Side-chain replacements in a minibinder against a MarR family regulator

The target was a DNA-binding MarR family transcriptional regulator from Nonomuraea.

Target sequence: METARLLTLAERQFTQRISTALTSVGGTVDQWRVLGLLADGQGHPMTQVAEHVILAAPTVTKIVDKLVSQGLVYRRVDDADRRRVLIYASARGKAALRRWETAVEGERARLEQEAGEDLAQLAEVLTRIVARLS

Starting binder sequence: PNIEKQMKEVLKIFYKILDNPDEAEKEFKKFKEKYKDVDDPEFKEELEYLKEDFEEIKKRLGR

In silico complex, binder last:
Amino acid sequence: METARLLTLAERQFTQRISTALTSVGGTVDQWRVLGLLADGQGHPMTQVAEHVILAAPTVTKIVDKLVSQGLVYRRVDDADRRRVLIYASARGKAALRRWETAVEGERARLEQEAGEDLAQLAEVLTRIVARLS
Amino acid sequence: PNIEKQMKEVLKIFYKILDNPDEAEKEFKKFKEKYKDVDDPEFKEELEYLKEDFEEIKKRLGR
């Protein structure tokens, strides 16, 4: 099985485990990744959010719109540059993220127990590959 | 129970903070007085979130 296919399969398996854990606390993987960036309390333009979650801009807009509708994030025009709209996590969003992070950490710990040293070795190799291919 | 109605009001105030923070602060004070006797932990958490959002947004506006 070719390397790119193996990476796709592994990513899907890990993401499914994380997704199941997040569903139990009311989140999705995409929402978790977006809120994770916003947890620093800073404003982030949509382009930075899209780059962080590695998704096309229309897809990210839908995710952000859903988060806005739930009161978890909000948009504000940047007072310093009114051509810019920044996205922030609300207090409700930060609280939701803390609950989601607990669930994700629990599942990640379980994955590490199941996969042993193979998972740590994979992370080391992938880190080097990503650096080379950047 | 009445929690669903209270949550809709919480979101309404949250959106008002974004649109008109001075008016939203007046609405928030009225909302807190209206429900001052509610002893629901989830509702009390939502009040704290609104308070935090008011402080953060006022700070960004220099108010």

All structures described here were computed, and every effect on binding is a prediction that has not been tested by experiment.

1. The first mutant carried Lys32→Met in helix 2 of the binder, where the lysine had no persistent contact with the target. Predicted affinity fell relative to the starting sequence, which remained the working design. The mutant could not be placed reliably on the target. No direct contact explained the loss, although exchanging a charged side chain for a hydrophobic one may have affected the binder's own fold.

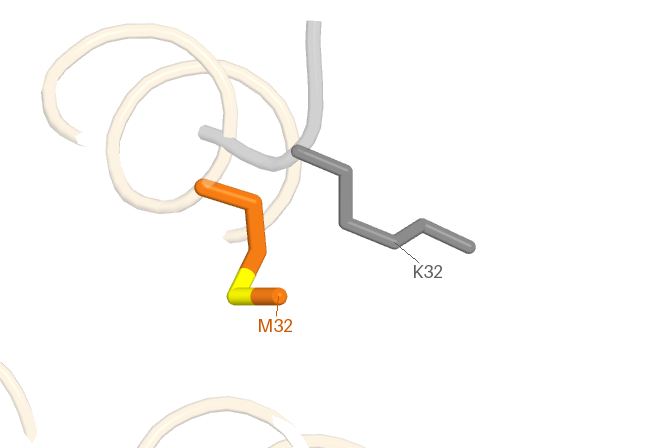
Lys32→Met, with no target residue near enough to draw; close-ups show the old side chain in gray, the new one in orange and target residues in blue. Each close-up shows one of several predicted models, with close polar atoms joined by dashes; the text counts only contacts that most of the models share.

2. The replacement Phe14→Ser altered a helix 1 residue whose ring lay against Gly71, Tyr74 and Ser90 of the target. Following this change, the target was predicted to be bound far more weakly than by the working design, and Phe14 was kept. No dependable binding arrangement emerged. Serine is small and polar, and probably could not cover the surface that the phenyl ring had buried.

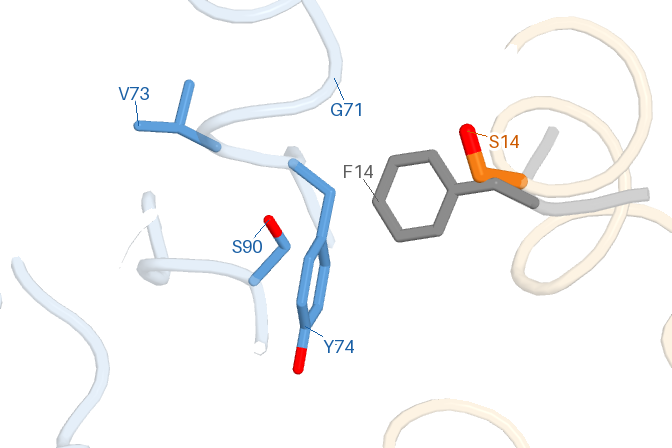
Phe14→Ser, shown with target residues Gly71, Val73, Tyr74 and Ser90.

3. In helix 3, Arg60→Met replaced an arginine that hydrogen-bonded to the target's Gly41 backbone and to its Tyr74, while resting against its Tyr88. With the working design as reference, computed affinity increased, and the replacement was carried forward. Methionine gave up the hydrogen bonds but stayed against Tyr88 and also met target Arg76. A flexible, neutral side chain plausibly suited this patch because it could pack there without bringing another positive charge close to Arg76.

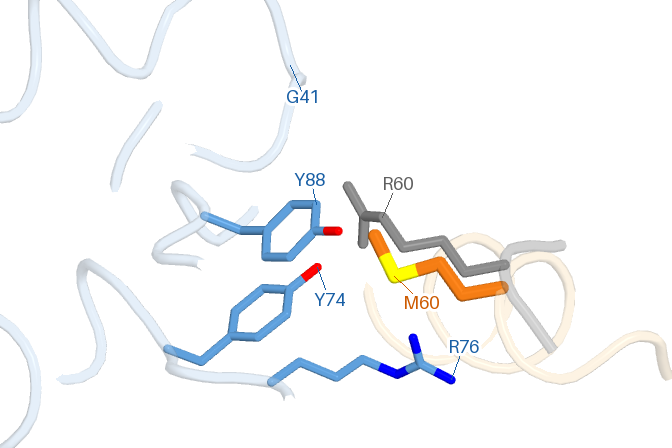
Arg60→Met, shown with target residues Gly41, Tyr74, Arg76 and Tyr88.

4. Tyr49→Asp changed a helix 3 tyrosine that lay across Ala91, Arg92 and Ala95 on a helix of the target. When it was modeled, the complex was greatly destabilized relative to that of the working design, so the tyrosine stayed. The mutant had no well-defined position on the target. Alanines offer a shallow nonpolar surface that a broad ring can cover, and a short, charged aspartate was probably a poor match despite the nearby arginine.

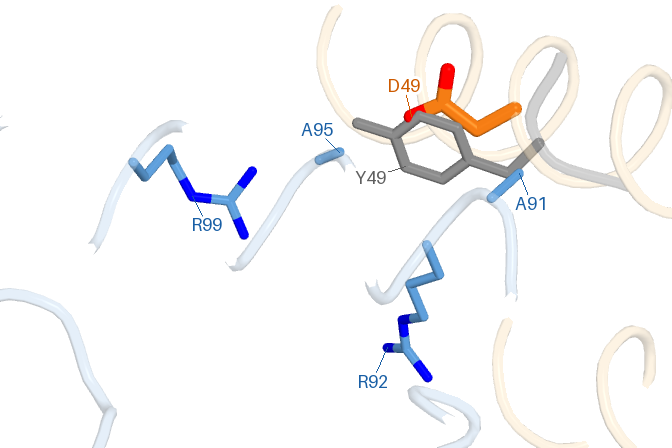
Tyr49→Asp, superimposed on the earlier design's pose, with target residues Ala91, Arg92, Ala95 and Arg99.

5. The mutant Ile57→Thr altered a helix 3 residue in contact with the target's Tyr74. Its predicted affinity fell steeply relative to the working design, and it was set aside. How it would sit on the target was uncertain. Threonine keeps the branched shape of isoleucine but is smaller and bears a hydroxyl, which suggested that hydrophobic bulk was needed beside the aromatic ring of Tyr74.

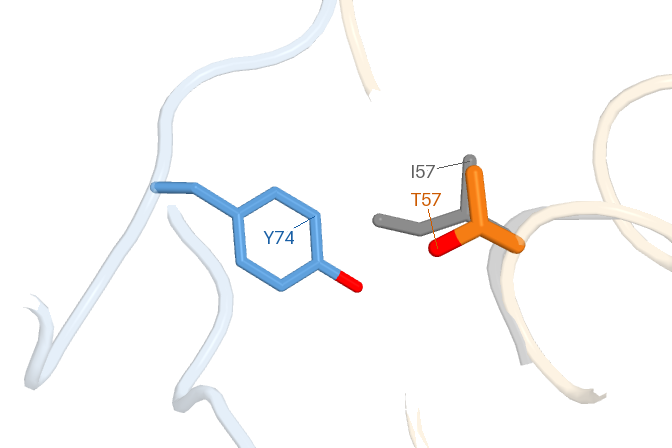
Ile57→Thr, superimposed on the earlier design's pose, with target residue Tyr74.

6. Glu52→Lys reversed the charge of a helix 3 residue that touched Ala91 of the target. Following the replacement, the target was expected to be bound much less well than by the working design, which retained Glu52. The model gave no trustworthy placement. Contact with an alanine hardly accounted for so large an effect; the added positive charge may have been unfavorable near the target helix bearing Arg92, or may have disturbed charge pairing within the binder.

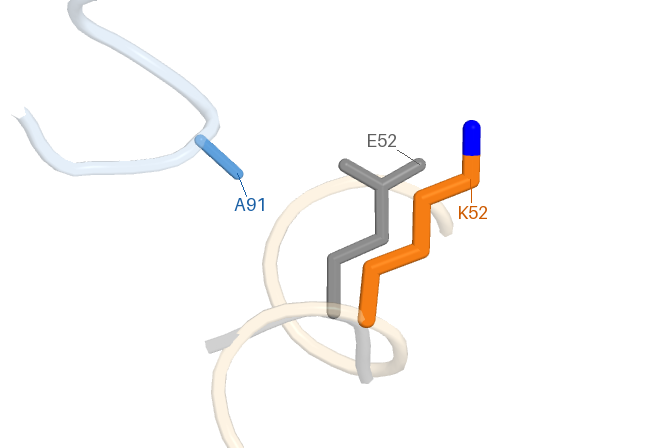
Glu52→Lys, superimposed on the earlier design's pose, with target residue Ala91.

7. Phe14→Leu put an aliphatic side chain in place of the binder ring that contacted target Gly71, Tyr74 and Ser90. Predicted affinity decreased against the working design, and the mutant was not adopted. Leucine made no lasting contact with the target, and the neighboring binder residue Tyr15 lost its hydrogen bond to the backbone of target Ser69. Hydrophobicity alone therefore seemed insufficient: the reach and flat face of phenylalanine may also have helped to seat this stretch of helix 1.

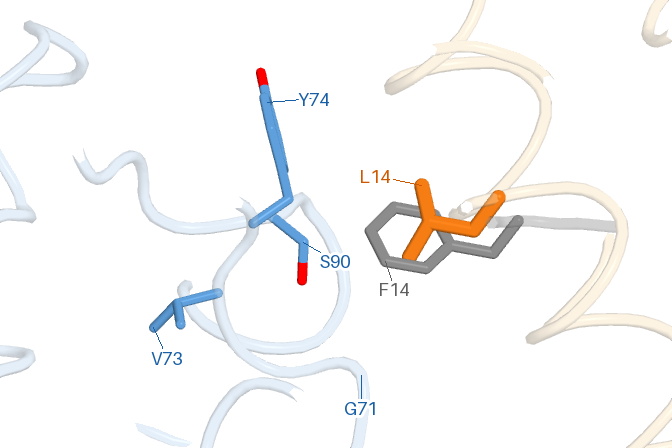
Phe14→Leu, shown with target residues Gly71, Val73, Tyr74 and Ser90.

8. With Tyr49→Glu, the binder tyrosine covering target Ala91, Arg92 and Ala95 became an acid one methylene longer than aspartate. The modeled complex was strongly destabilized, and the working design was left unchanged. As with aspartate, the binding geometry could not be assigned with confidence. The extra length apparently did not make up for the loss of an aromatic surface over the alanines.

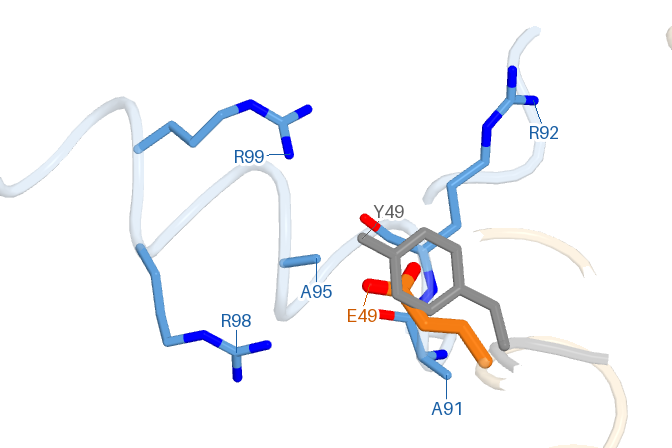
Tyr49→Glu, superimposed on the earlier design's pose, with target residues Ala91, Arg92, Ala95, Arg98 and Arg99.

9. Asp53→Gln concerned a helix 3 aspartate that sat against the target's Ser90 and Ala91 and hydrogen-bonded to the Ala91 backbone. For this mutant, predicted affinity fell far below that of the working design, and Asp53 was retained. No reliable bound structure was obtained. Ala91 lies where a target loop gives way to a helix, and exposed backbone amides at such sites favor a short carboxylate. The longer, neutral glutamine probably could not reproduce that fit.

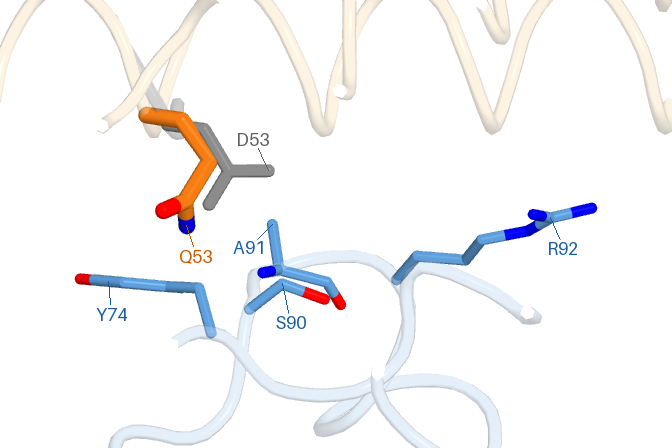
Asp53→Gln, superimposed on the earlier design's pose, with target residues Tyr74, Ser90, Ala91 and Arg92.

10. The replacement Glu46→Arg, also in helix 3, changed a glutamate that formed a salt bridge with target Arg92. The target was then predicted to be bound far less tightly than by the working design, so the glutamate was kept. The mutant's orientation on the target was unresolved. The likely cause was electrostatic, since an attractive pair had been exchanged for neighboring positive charges.

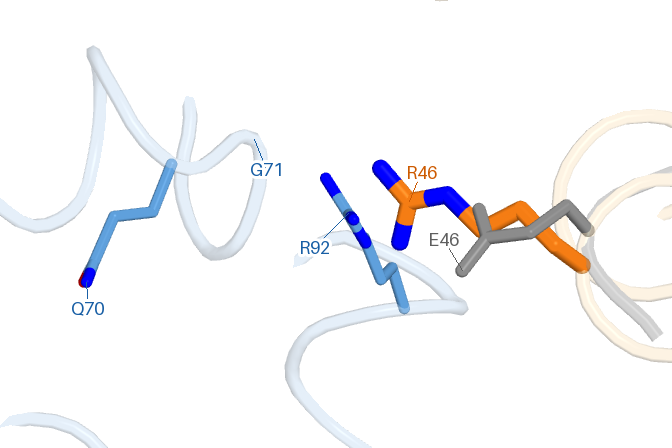
Glu46→Arg, superimposed on the earlier design's pose, with target residues Gln70, Gly71 and Arg92.

11. Phe31→Ile was made in helix 2, at a binder position without sustained contact with the target. Computed affinity increased over that of the working design, and this mutant, carrying both Ile31 and Met60, took its place. Isoleucine likewise made no steady contact, but Met7 in the binder's helix 1 now leaned against target Arg92. The benefit was presumably indirect, with a smaller hydrophobic side chain adjusting how the binder's helices fitted together and faced the target.

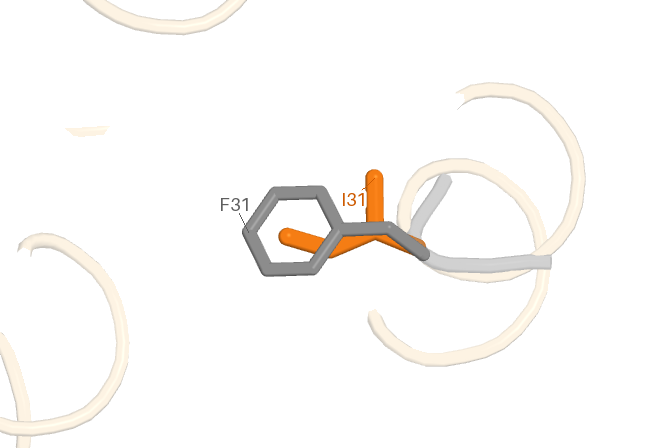
Phe31→Ile, with no target residue near enough to draw.

12. In the mutant Phe14→Met, a flexible thioether chain replaced the binder ring lying on target Gly71, Tyr74 and Ser90. When this was modeled, the complex was less stable than that of the working design, and phenylalanine remained. Methionine reached Gly71 but no longer engaged Tyr74 or Ser90. Taken with the serine and leucine mutants, this suggested that nonpolar bulk met part of the site's requirement and that an aromatic ring met it more fully.

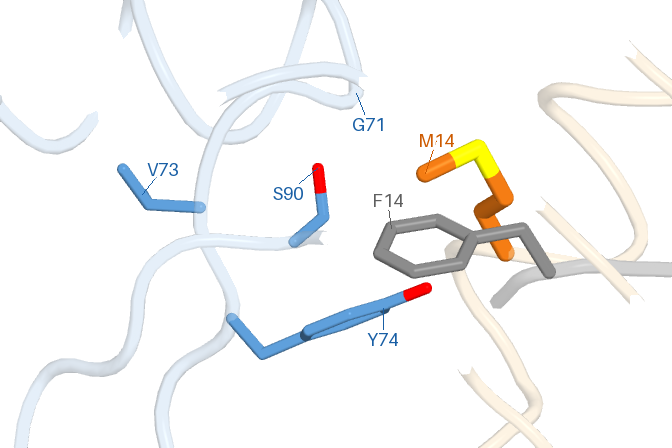
Phe14→Met, shown with target residues Gly71, Val73, Tyr74 and Ser90.

13. Met60→Arg restored the binder's original residue where methionine was by now in contact with target Tyr74, Arg76 and Tyr88. Predicted affinity fell relative to the working design, and Met60 was kept. Arginine recovered its hydrogen bonds to the Gly41 backbone and Tyr74 and still touched Tyr88, but did not pack against Arg76. The preference for methionine thus held with either residue at binder position 31, perhaps because the hydrogen bonds did not repay the cost of desolvating a charge near another arginine.

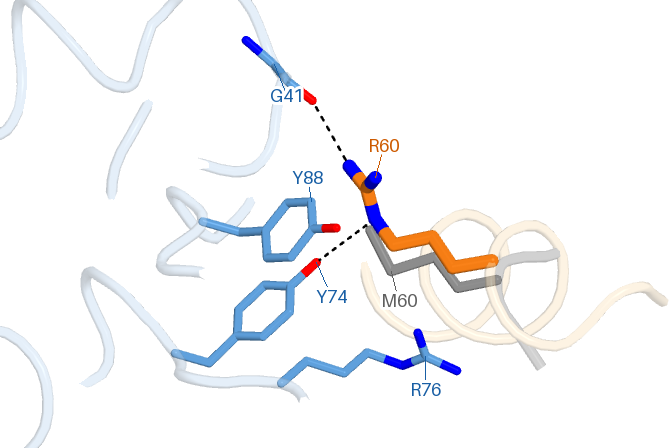
Met60→Arg, shown with target residues Gly41, Tyr74, Arg76 and Tyr88.

14. Leu18→Pro replaced a helix 1 leucine that rested on Tyr74 and Arg76 of the target. Following this change, the target was predicted to be bound better, and Pro18 joined Ile31 and Met60 in the working design. Proline kept only the contact with Tyr74. Binder Phe14 gained contact with target Val73, and binder Tyr15 settled against target Ser69 while losing its hydrogen bond to the backbone of target Val68. Binder Asp53 ceased to pack against target Ala91, although their hydrogen bond persisted. Proline usually disrupts helices, but this late in helix 1 it may have been tolerated and shifted the neighboring aromatic residues into a better fit.

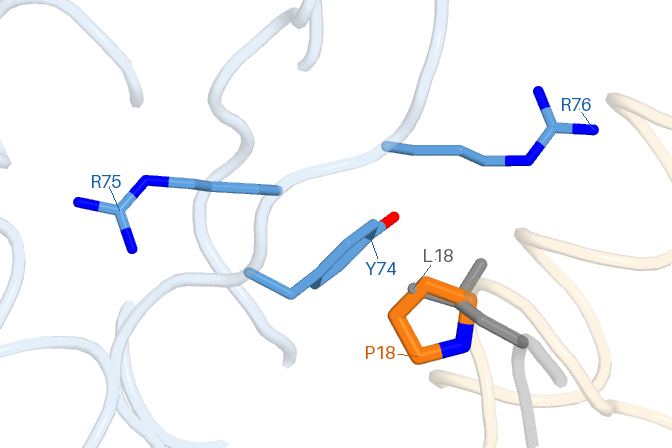
Leu18→Pro, shown with target residues Tyr74, Arg75 and Arg76.

15. Asp53→Met introduced a hydrophobic side chain where the binder's aspartate touched target Ser90 and hydrogen-bonded to the backbone of target Ala91. With the working design as reference, predicted affinity decreased sharply, and the replacement was dropped. The mutant found no convincing position on the target. Methionine is a poor hydrogen-bond acceptor and, like glutamine, is longer than aspartate, so it probably left the backbone of Ala91 without a suitable partner.

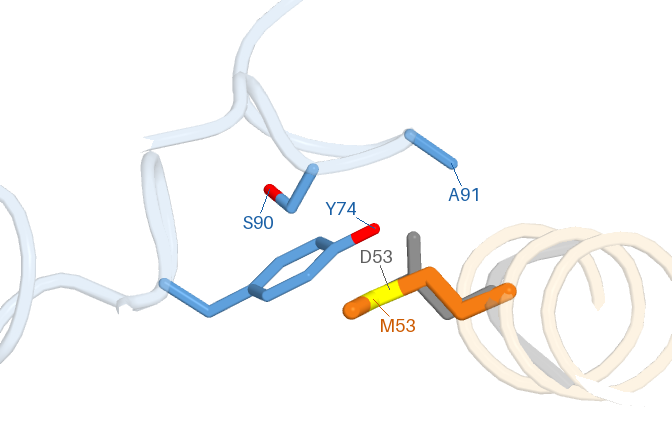
Asp53→Met, superimposed on the earlier design's pose, with target residues Tyr74, Ser90 and Ala91.

16. Tyr49→Glu was tried again, now in a binder containing Pro18 and Ile31, whose tyrosine still spanned target Ala91, Arg92 and Ala95. In the model the complex was greatly destabilized, and the working design kept Tyr49. This time contacts could be assigned: glutamate lay against Ala91 and Arg92, but lost Ala95 and formed no salt bridge with the arginine. This supported the inference that the site favored broad nonpolar coverage over an additional negative charge.

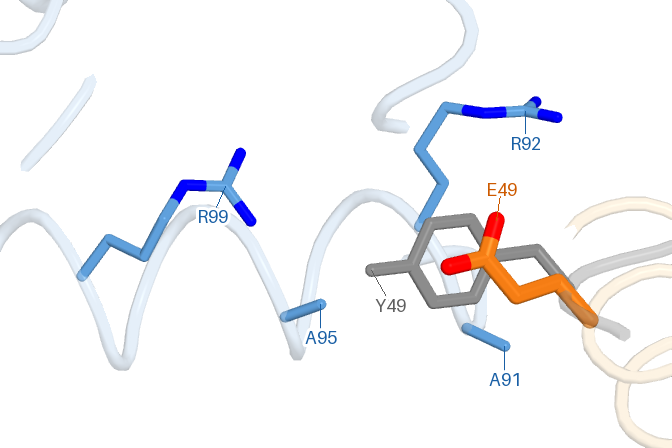
Tyr49→Glu, shown with target residues Ala91, Arg92, Ala95 and Arg99.

17. Asp53→Arg placed a long, positive side chain at the binder position that contacted target Ser90 and accepted a hydrogen bond from the target's Ala91 backbone. For this mutant, computed affinity fell far below that of the working design, which was retained. Its binding mode remained undetermined. Arginine cannot accept that hydrogen bond, and its charge is ill suited to the start of a helix. Since glutamine and methionine had also fared badly, both the short reach and the negative charge of aspartate probably mattered.

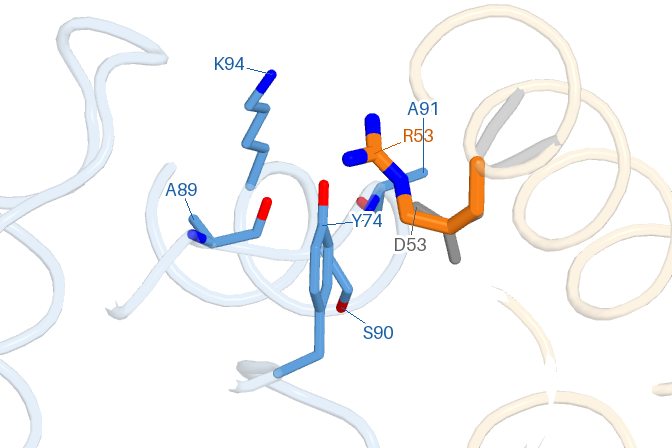
Asp53→Arg, superimposed on the earlier design's pose, with target residues Tyr74, Ala89, Ser90, Ala91 and Lys94.

The best design overall combined Arg60→Met, Phe31→Ile and Leu18→Pro. It was predicted to bind far better than the starting sequence, and its interface was modeled with confidence.

Final binder sequence: PNIEKQMKEVLKIFYKIPDNPDEAEKEFKKIKEKYKDVDDPEFKEELEYLKEDFEEIKKMLGR

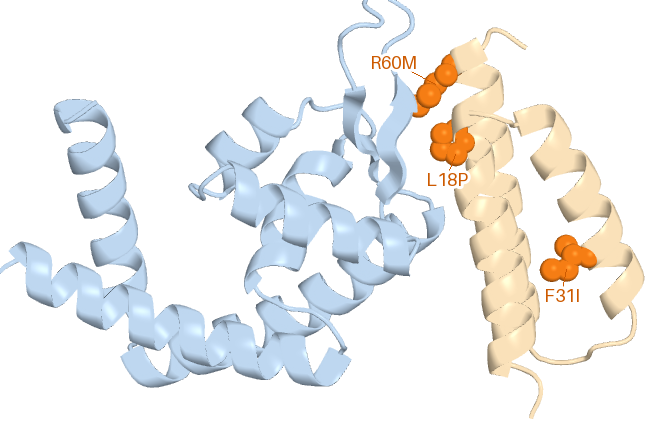
The whole final complex, with the target in pale blue, the binder in pale orange and the side chains that differ from the start as orange spheres.

The predictions favored a binder that used helices 1 and 3 to surround the target's Tyr74 with nonpolar side chains. Binder position 14 was best served by phenylalanine, which covered target Gly71, Val73, Tyr74 and Ser90, and position 57 by the hydrophobic bulk of isoleucine. Proline was preferred to leucine at position 18, and neutral methionine to arginine at position 60, beside target Arg76 and Tyr88. Binder Tyr15 and Met7 contacted target Ser69 and Arg92 respectively, but neither was varied.

Along the target helix beginning at Ala91, the predictions favored a broad aromatic side chain at binder position 49, aspartate at 53 to accept the backbone hydrogen bond, and glutamate at 46 to pair with target Arg92. Away from the interface, isoleucine was preferred to phenylalanine at binder position 31 and lysine to methionine at 32. The binder changes to avoid, on these predictions, were removal of the ring at 14, an acid at 49, a small polar residue at 57, a longer side chain lacking the carboxylate at 53, and positive charge at 46, 52, 53 or 60.